A minibinder for the strand edge of an SDR oxidoreductase

An exposed beta strand poses a double problem in recognition. Its backbone needs hydrogen bond partners in precise register, while the helices on either side present a mixture of hydrophobic and charged groups. Here such a site belongs to an SDR family NAD(P)-dependent oxidoreductase from the Terrabacteria group, and the binder is a 72-residue miniprotein.

Target sequence: MRTTRAFAPVIERNGGGHILNVHSVLSWIAMSGAYSATKSALWSQSNALRLELEPRGITVPGLHVGYVDTDMTAGIDEPKVSADQIAESALDGIEADRYEILVDDMSRRVKATLSGDLVELYPSLVQ

Starting binder: QHFHEYAEILKKIREKYLERLKNGDSPPRPIAVVVDDGELYLVLSGLSDEELDEILKRIDEGTPIPYKPKNQ

Modelled complex:
């Protein structure tokens, strides 16, 4: 967040703007141990930054996506999102002044499930 | 991980922003992009070349891309 805070005065002086945060569903679900814990922490920090910067004319839209079509996800048998789809969604959401941009069905489902029973988020907890 | 996977996303965001700007669709507003380590990686703007150059001079990293590697 250090570079982000240093850049905020520049955005302010130029009449406001947007700081897009690129997250994933790992903000909300455990899949990779410490990696997902780090993503959850970054999401929490982005929420605080949003509250700080909104009065200064700077929005902090948060973009969430499930599996991105990369070498890292090549072995995953799930629907994947292209960088092209992510970029279109990001710019559309910024133009629409959205606080949150849920790119794919997985990110929408995980977000909606987060407020419910934990077994709905992690069905493997029940037989 | 790593910035390589986000680099393609950042590249596409820049490409589509420039397309929209060329087509007269985009407002001239600064857009900064932060990825999974909480650092600033991309600045998109309706700023002049001089204004953008001034922004880049204020960032700790001396490269023409607003990128500061946290880890390799």
């Amino acid at each position: 967040m250090r570079t982000t805070r240093a850049f905020a005065p520049v955005i302010e002086r130029n009449g406001g703007g947007h700081i897009l945060n690129v997250h994933s569903v790992l903000s909300w679900i455990a899949m990779s141990g410490a990696y997902s814990a780090t993503k959850s922490a970054l999401w929490s920090q982005s929420n605080a930054l949003r509250l700080e910067l909104e009065p200064r004319g700077i929005t902090v839209p948060g973009l969430h996506v499930g599996y991105v079509d990369t070498d890292m996800t090549a072995g995953i048998d799930e629907p994947k999102v292209s960088a092209d789809q992510i970029a279109e969604s990001a710019l559309d959401g910024i133009e629409a002044d959205r606080y949150e941009i849920l790119v794919d069905d997985m990110s929408r489902r995980v977000k909606a499930t987060l407020s419910g029973d934990l077994v709905e988020l992690y069905p493997s907890l029940v037989q | 991980q790593h910035f390589h996977e986000y680099a393609e996303i950042l590249k596409k965001i820049r490409e589509k922003y420039l397309e929209r700007l060329k087509n007269g669709d985009s407002p001239p507003r600064p857009i900064a992009v932060v990825v999974d380590d909480g650092e600033l990686y991309l600045v998109l703007s309706g700023l002049s070349d001089e204004e953008l150059d001034e922004i880049l001079k204020r960032i700790d990293e001396g490269t023409p891309i607003p990128y500061k590697p946290k880890n390799q």

All structures and changes in binding described here come from computation, and none is measured.

At the start, binder residues P30 to V34 pair with the target strand running from H18 to V22. The binder's first helix lies along the target helix spanning A83 to E95, while its second strand and second helix cover target F7. Each design makes swaps in the template, the best binder so far, and is compared with it.

The I31H+K68D variant is predicted to be a weaker binder than the template. I31, in the pairing strand, rests against target H18 and I94, whereas the more polar histidine finds no lasting partner. The binder shifts, and its V34 and V35 lose side-chain contacts along the target strand. Position 68 is off the interface in both forms, so lost hydrophobic contact at 31 is the likelier cause.

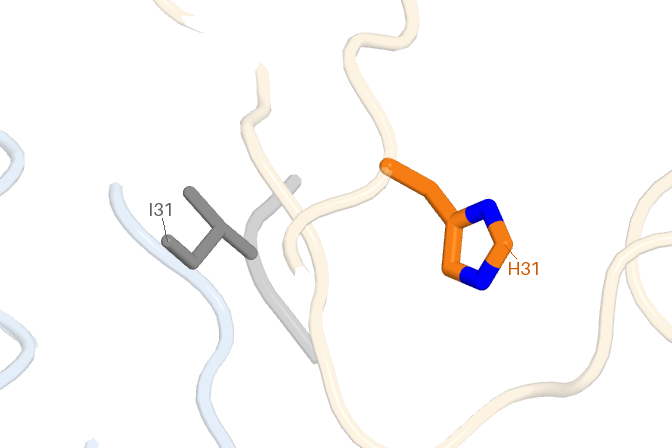
I31H, with the old binder overlaid on the new pose and no target residue near enough to draw; close-ups show old side chains in gray, new ones in orange and target residues in blue. Throughout, dashed lines are the polar contacts of just the one model drawn; the description keeps to bonds found in a majority of the models.

With P30L+V33P, the binder likely ranks below the template. P30 contacts target I11 and N14 and bonds through its backbone to H18, while V33 lies against target L20. In the shifted complex, L30 only grazes target L91, P33 makes no stable contact, and binder A32 and V34 lose backbone hydrogen bonds. Proline lacks an amide hydrogen and fits poorly within a strand, which may explain the disrupted pairing.

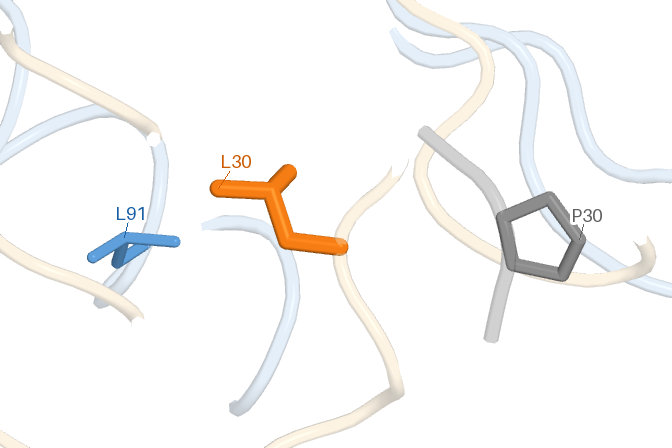
P30L beside target L91, with the old binder overlaid on the new pose.

For R29K+Y67E, the model predicts improved binding. R29, in the loop before the pairing strand, forms a hydrogen bond with target H18 and a salt bridge with D97. Lysine instead lies along target G16 and G17 and bonds to the backbone of G15. Its slimmer tip may suit this glycine-rich loop, but Y67E, although it makes no contact, could also contribute. This design becomes the template.

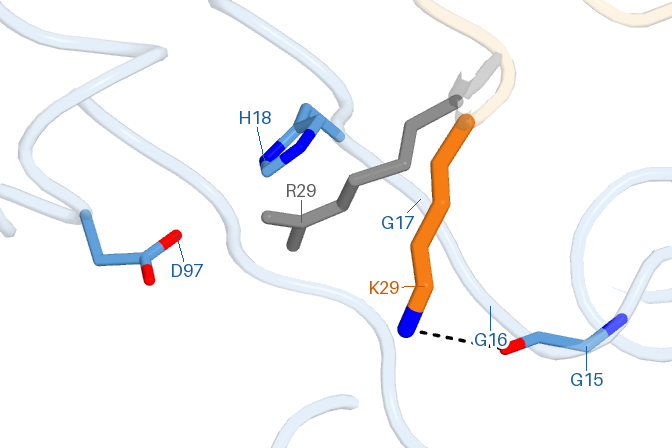
R29K with target G15, G16, G17, H18 and D97.

Modelling suggests that Y6N+R20F weakens the interface. Both swaps lie in the first helix. Y6 contacts target V22 and hydrogen-bonds to target K39, while R20 rests on target L91 and forms salt bridges with E88, D92 and E95. Neither replacement keeps these contacts. Asparagine is probably too short, and phenylalanine offers no charge to an acidic patch.

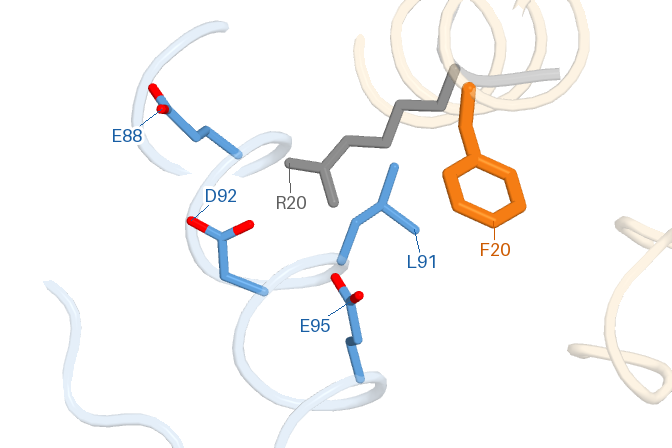
R20F with target E88, L91, D92 and E95.

Carrying D25S+E51A, the complex appears about as stable as the template in the prediction. Loop residue D25 only brushes target E95, and serine loses that touch. E51, in the second helix, contacts target V10 and hydrogen-bonds to N14, both of which alanine scarcely reaches. These contacts seem dispensable, perhaps because water readily replaces an exposed hydrogen bond. The template is kept.

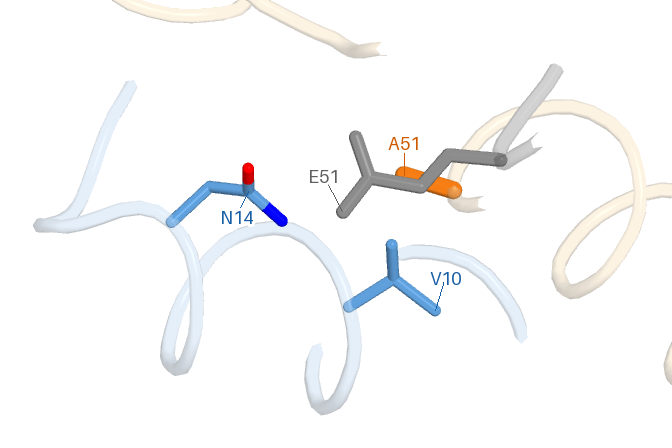
E51A with target V10 and N14.

The K12E+I13Q variant is expected to be a far weaker binder than the template. In the first helix, K12 lies over target A83, D84 and A87, and I13 covers A87 and A90. E12 holds none of these, and Q13 merely skims target D84. A carboxylate near an acidic residue and an amide over an alanine surface are both plausible liabilities, and their effects cannot be separated here.

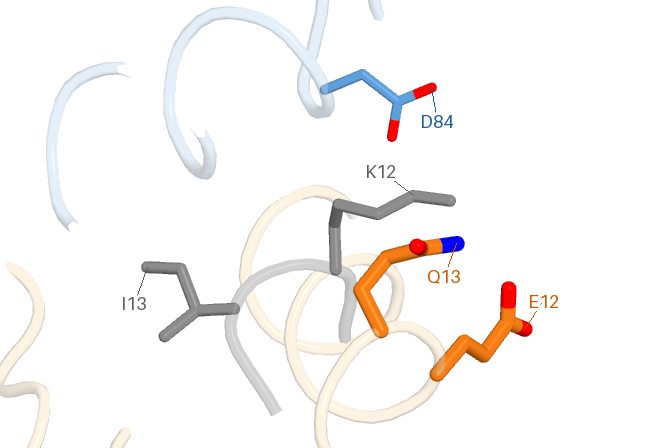
K12E and I13Q with target D84, the old binder overlaid on the new pose.

With L10W+G38E, the binder is predicted to rank below the template. Helix residue L10 has only marginal contact with target V22, as does loop residue G38 with target T3, and neither replacement engages the target. Binder Y6 and K29 lose their hydrogen bonds to target K39 and G15. The damage may be indirect, with tryptophan crowding the binder's fold or glutamate restricting a turn.

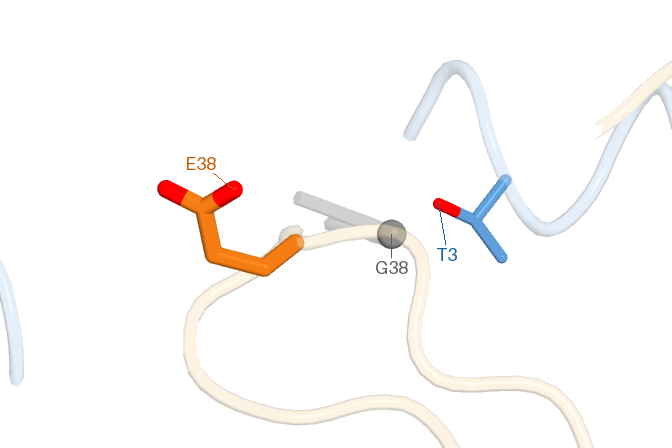
G38E with target T3.

The model output for Q1N+E39K points to improved binding. Q1, at the binder's amino terminus, grazes target M72, while asparagine makes no persistent contact. Binder position 39, in the second strand, makes none as either glutamate or lysine. Elsewhere, binder H2 gains contact with target D69, and Y6 meets target V68 and hydrogen-bonds to D69. The swapped residues' own contacts do not explain the gain. Both swaps pass into the template.

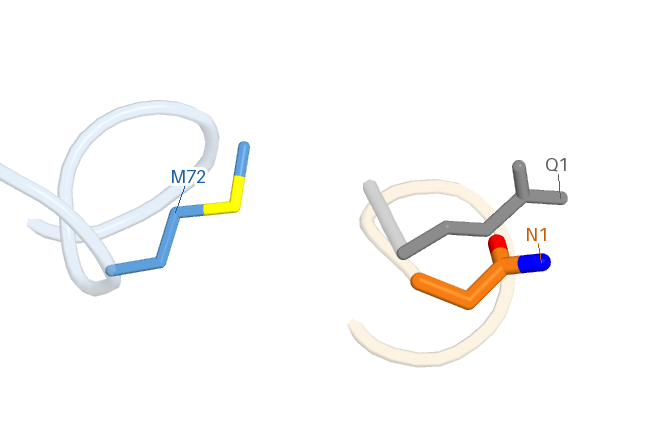
Q1N with target M72.

According to the model, E5R+K68I leaves binding about where it was. E5, in the first helix, contacts target V68 and bonds to the backbone of D69, close to that residue's like charge. Arginine removes the charge conflict and keeps the V68 contact but loses the hydrogen bond, so the effects may cancel. Binder position 68 stays off the interface, and neither swap is retained.

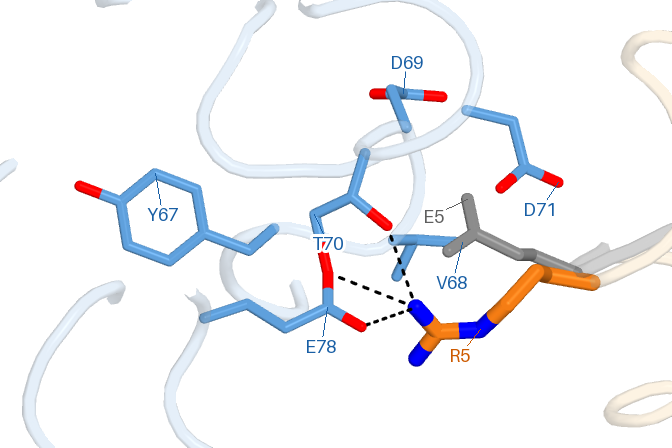
E5R with the target loop from Y67 to D71, and E78.

Carrying E5R+E15Q, the modelled complex appears about as stable as the template. R5 again keeps only the contact with target V68, which the aliphatic stem of either side chain can supply. Position 15, in the same helix, has no regular partner before or after, and the template stands.

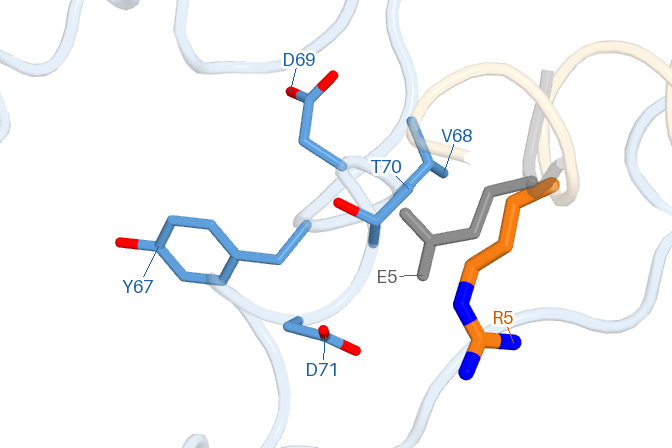
E5R with target Y67, V68, D69, T70 and D71.

The E5R+P66N variant is predicted to bind much like the template. Here R5 touches target V68, bonds to its backbone and forms a salt bridge with D71, while loop position 66 remains out of contact. The new ion pair brings no evident benefit, perhaps because it is exposed to solvent. The swaps are set aside.

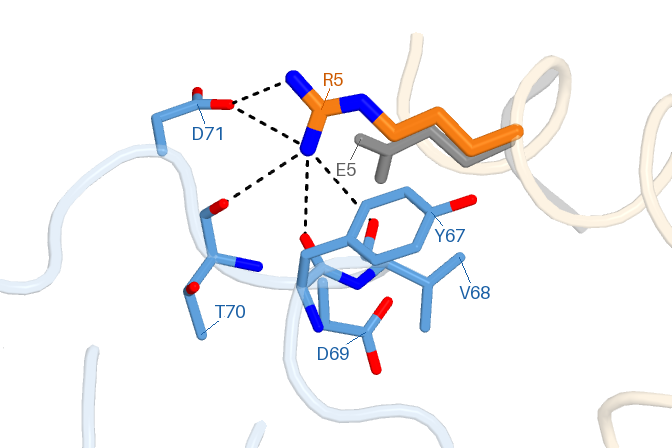
E5R beside the target loop that includes V68, D69 and D71.

With E5R+A32V, the binder likely ranks alongside the template. R5 contacts target V68 and bonds to its backbone. In the pairing strand, V32 preserves alanine's contact with target F7 and its backbone bonds to H18 and L20. Binder V34 and V43 lose touch with F7, however, so the extra bulk may simply redistribute the packing. The template is unchanged.

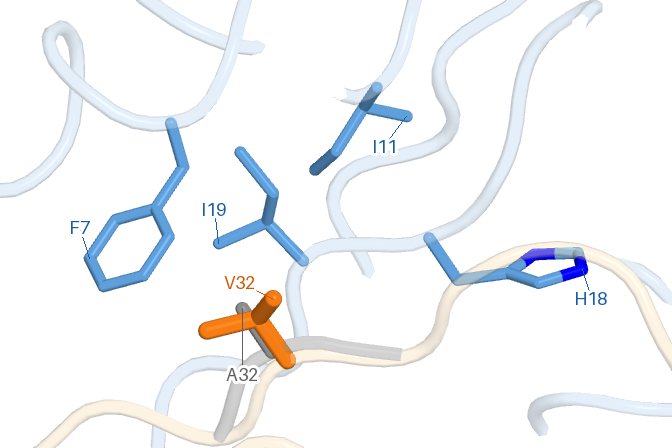
A32V with target F7, I11, H18 and I19.

For I31L+V35D, the computed result is impaired binding. Leucine retains the contacts of I31 with target H18 and I94, but aspartate at the strand's end nearly loses the contact V35 makes with target V22. The binder shifts, and its Y6 loses hydrogen bonds to target K39 and D69. A charge facing a hydrophobic residue is the more probable culprit, though it is not tested alone.

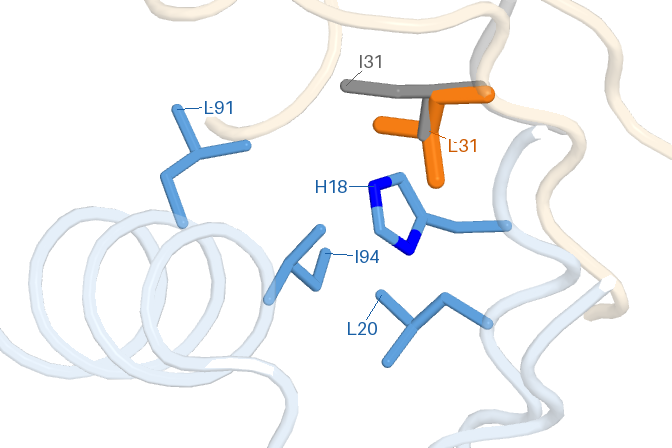
I31L with target H18, L20, L91 and I94.

The model indicates that D37Y+G38T greatly weakens the interface. D37, in the turn between the binder's strands, hydrogen-bonds to the target backbone from M1 to T4 and to the T4 side chain. A carboxylate suits the free amide groups at the start of a helix. Tyrosine abandons this site and only skirts target Y35 and L42. Position 38 remains marginal, though threonine may strain the turn.

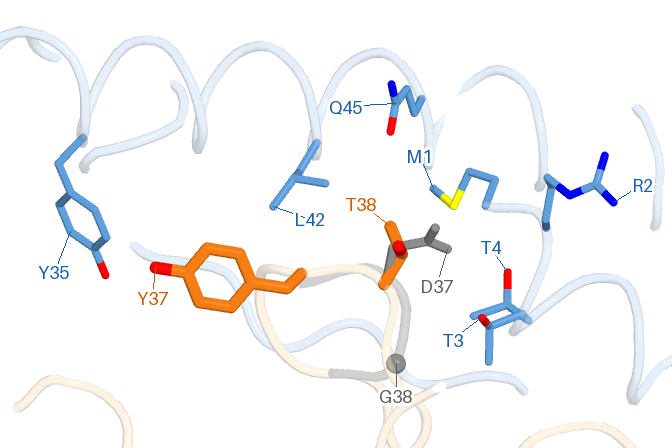
D37Y and G38T with target M1 to T4, Y35, L42 and Q45.

Carrying D37N+V43I, the complex is predicted to be far less stable than the template. Asparagine resembles aspartate in shape, yet it loses the bonds to target M1 through T4 and just brushes L42, suggesting that charge matters. In the second strand, I43 loses valine's contact with target F7, and binder Y41 loses F7 too, so either swap could contribute.

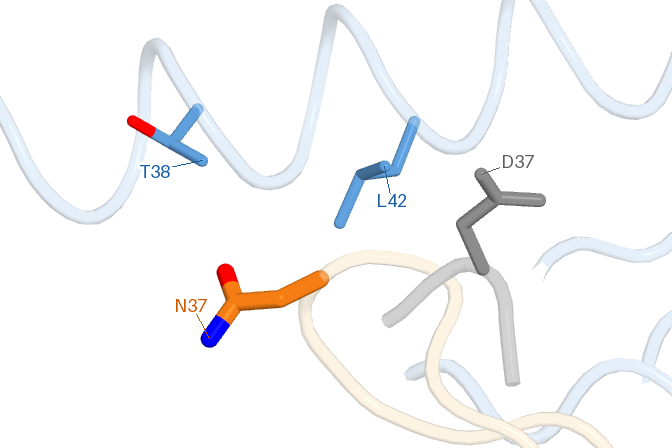
D37N with target T38 and L42, the old binder overlaid on the new pose.

The E5Q+D37T variant is modelled as a weaker binder than the template. Q5 preserves glutamate's contact with target V68 and its bond to the D69 backbone. T37 touches target M1 and L42 and bonds to T3 through its own backbone, but does not reproduce the aspartate's network. The loss therefore probably arises at position 37.

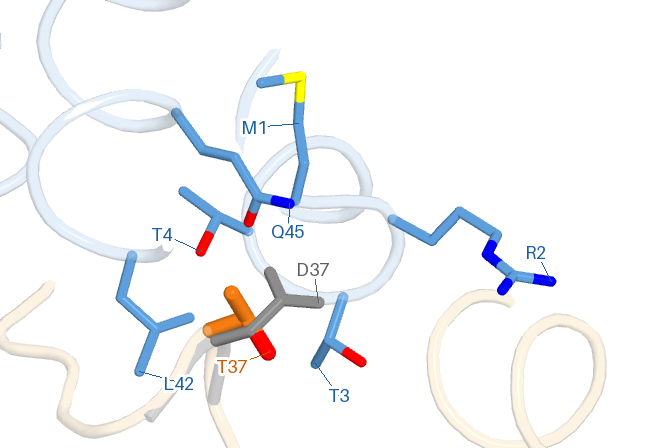
D37T with target M1 to T4, L42 and Q45.

The best design overall carries Q1N+R29K+E39K+Y67E. It is predicted to bind better than the starting binder, and its interface is modelled with confidence.

Final binder: NHFHEYAEILKKIREKYLERLKNGDSPPKPIAVVVDDGKLYLVLSGLSDEELDEILKRIDEGTPIPEKPKNQ

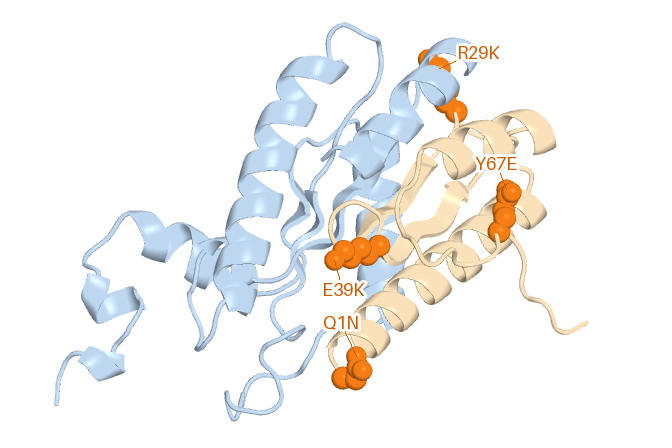
The final complex, with the target in pale blue, the binder in pale orange and side chains that differ from the start as orange spheres.

Because the swaps come in pairs, preferences at single positions remain inferences. The predictions favor a binder whose residues 30 to 34 keep their backbone pairing with target H18 to V22, with aliphatic side chains at 31, 33 and 35. Alanine or valine fits at 32, and valine at 43 helps cover target F7. Proline within the pairing strand, or polar groups at its hydrophobic contacts, accompany predicted losses.

Along the first helix, the predictions favor tyrosine at 6, a hydrophobic residue at 13 over target A87 and A90, and basic residues at 12 and 20 facing the acidic target helix. In the loops, they favor aspartate at 37 to cap the target's first helix, glycine at 38 and, more tentatively, lysine at 29. Positions 5, 25 and 51 appear tolerant. The changes to avoid most are acidic or polar replacements at 12 and 13, and loss of the carboxylate at 37.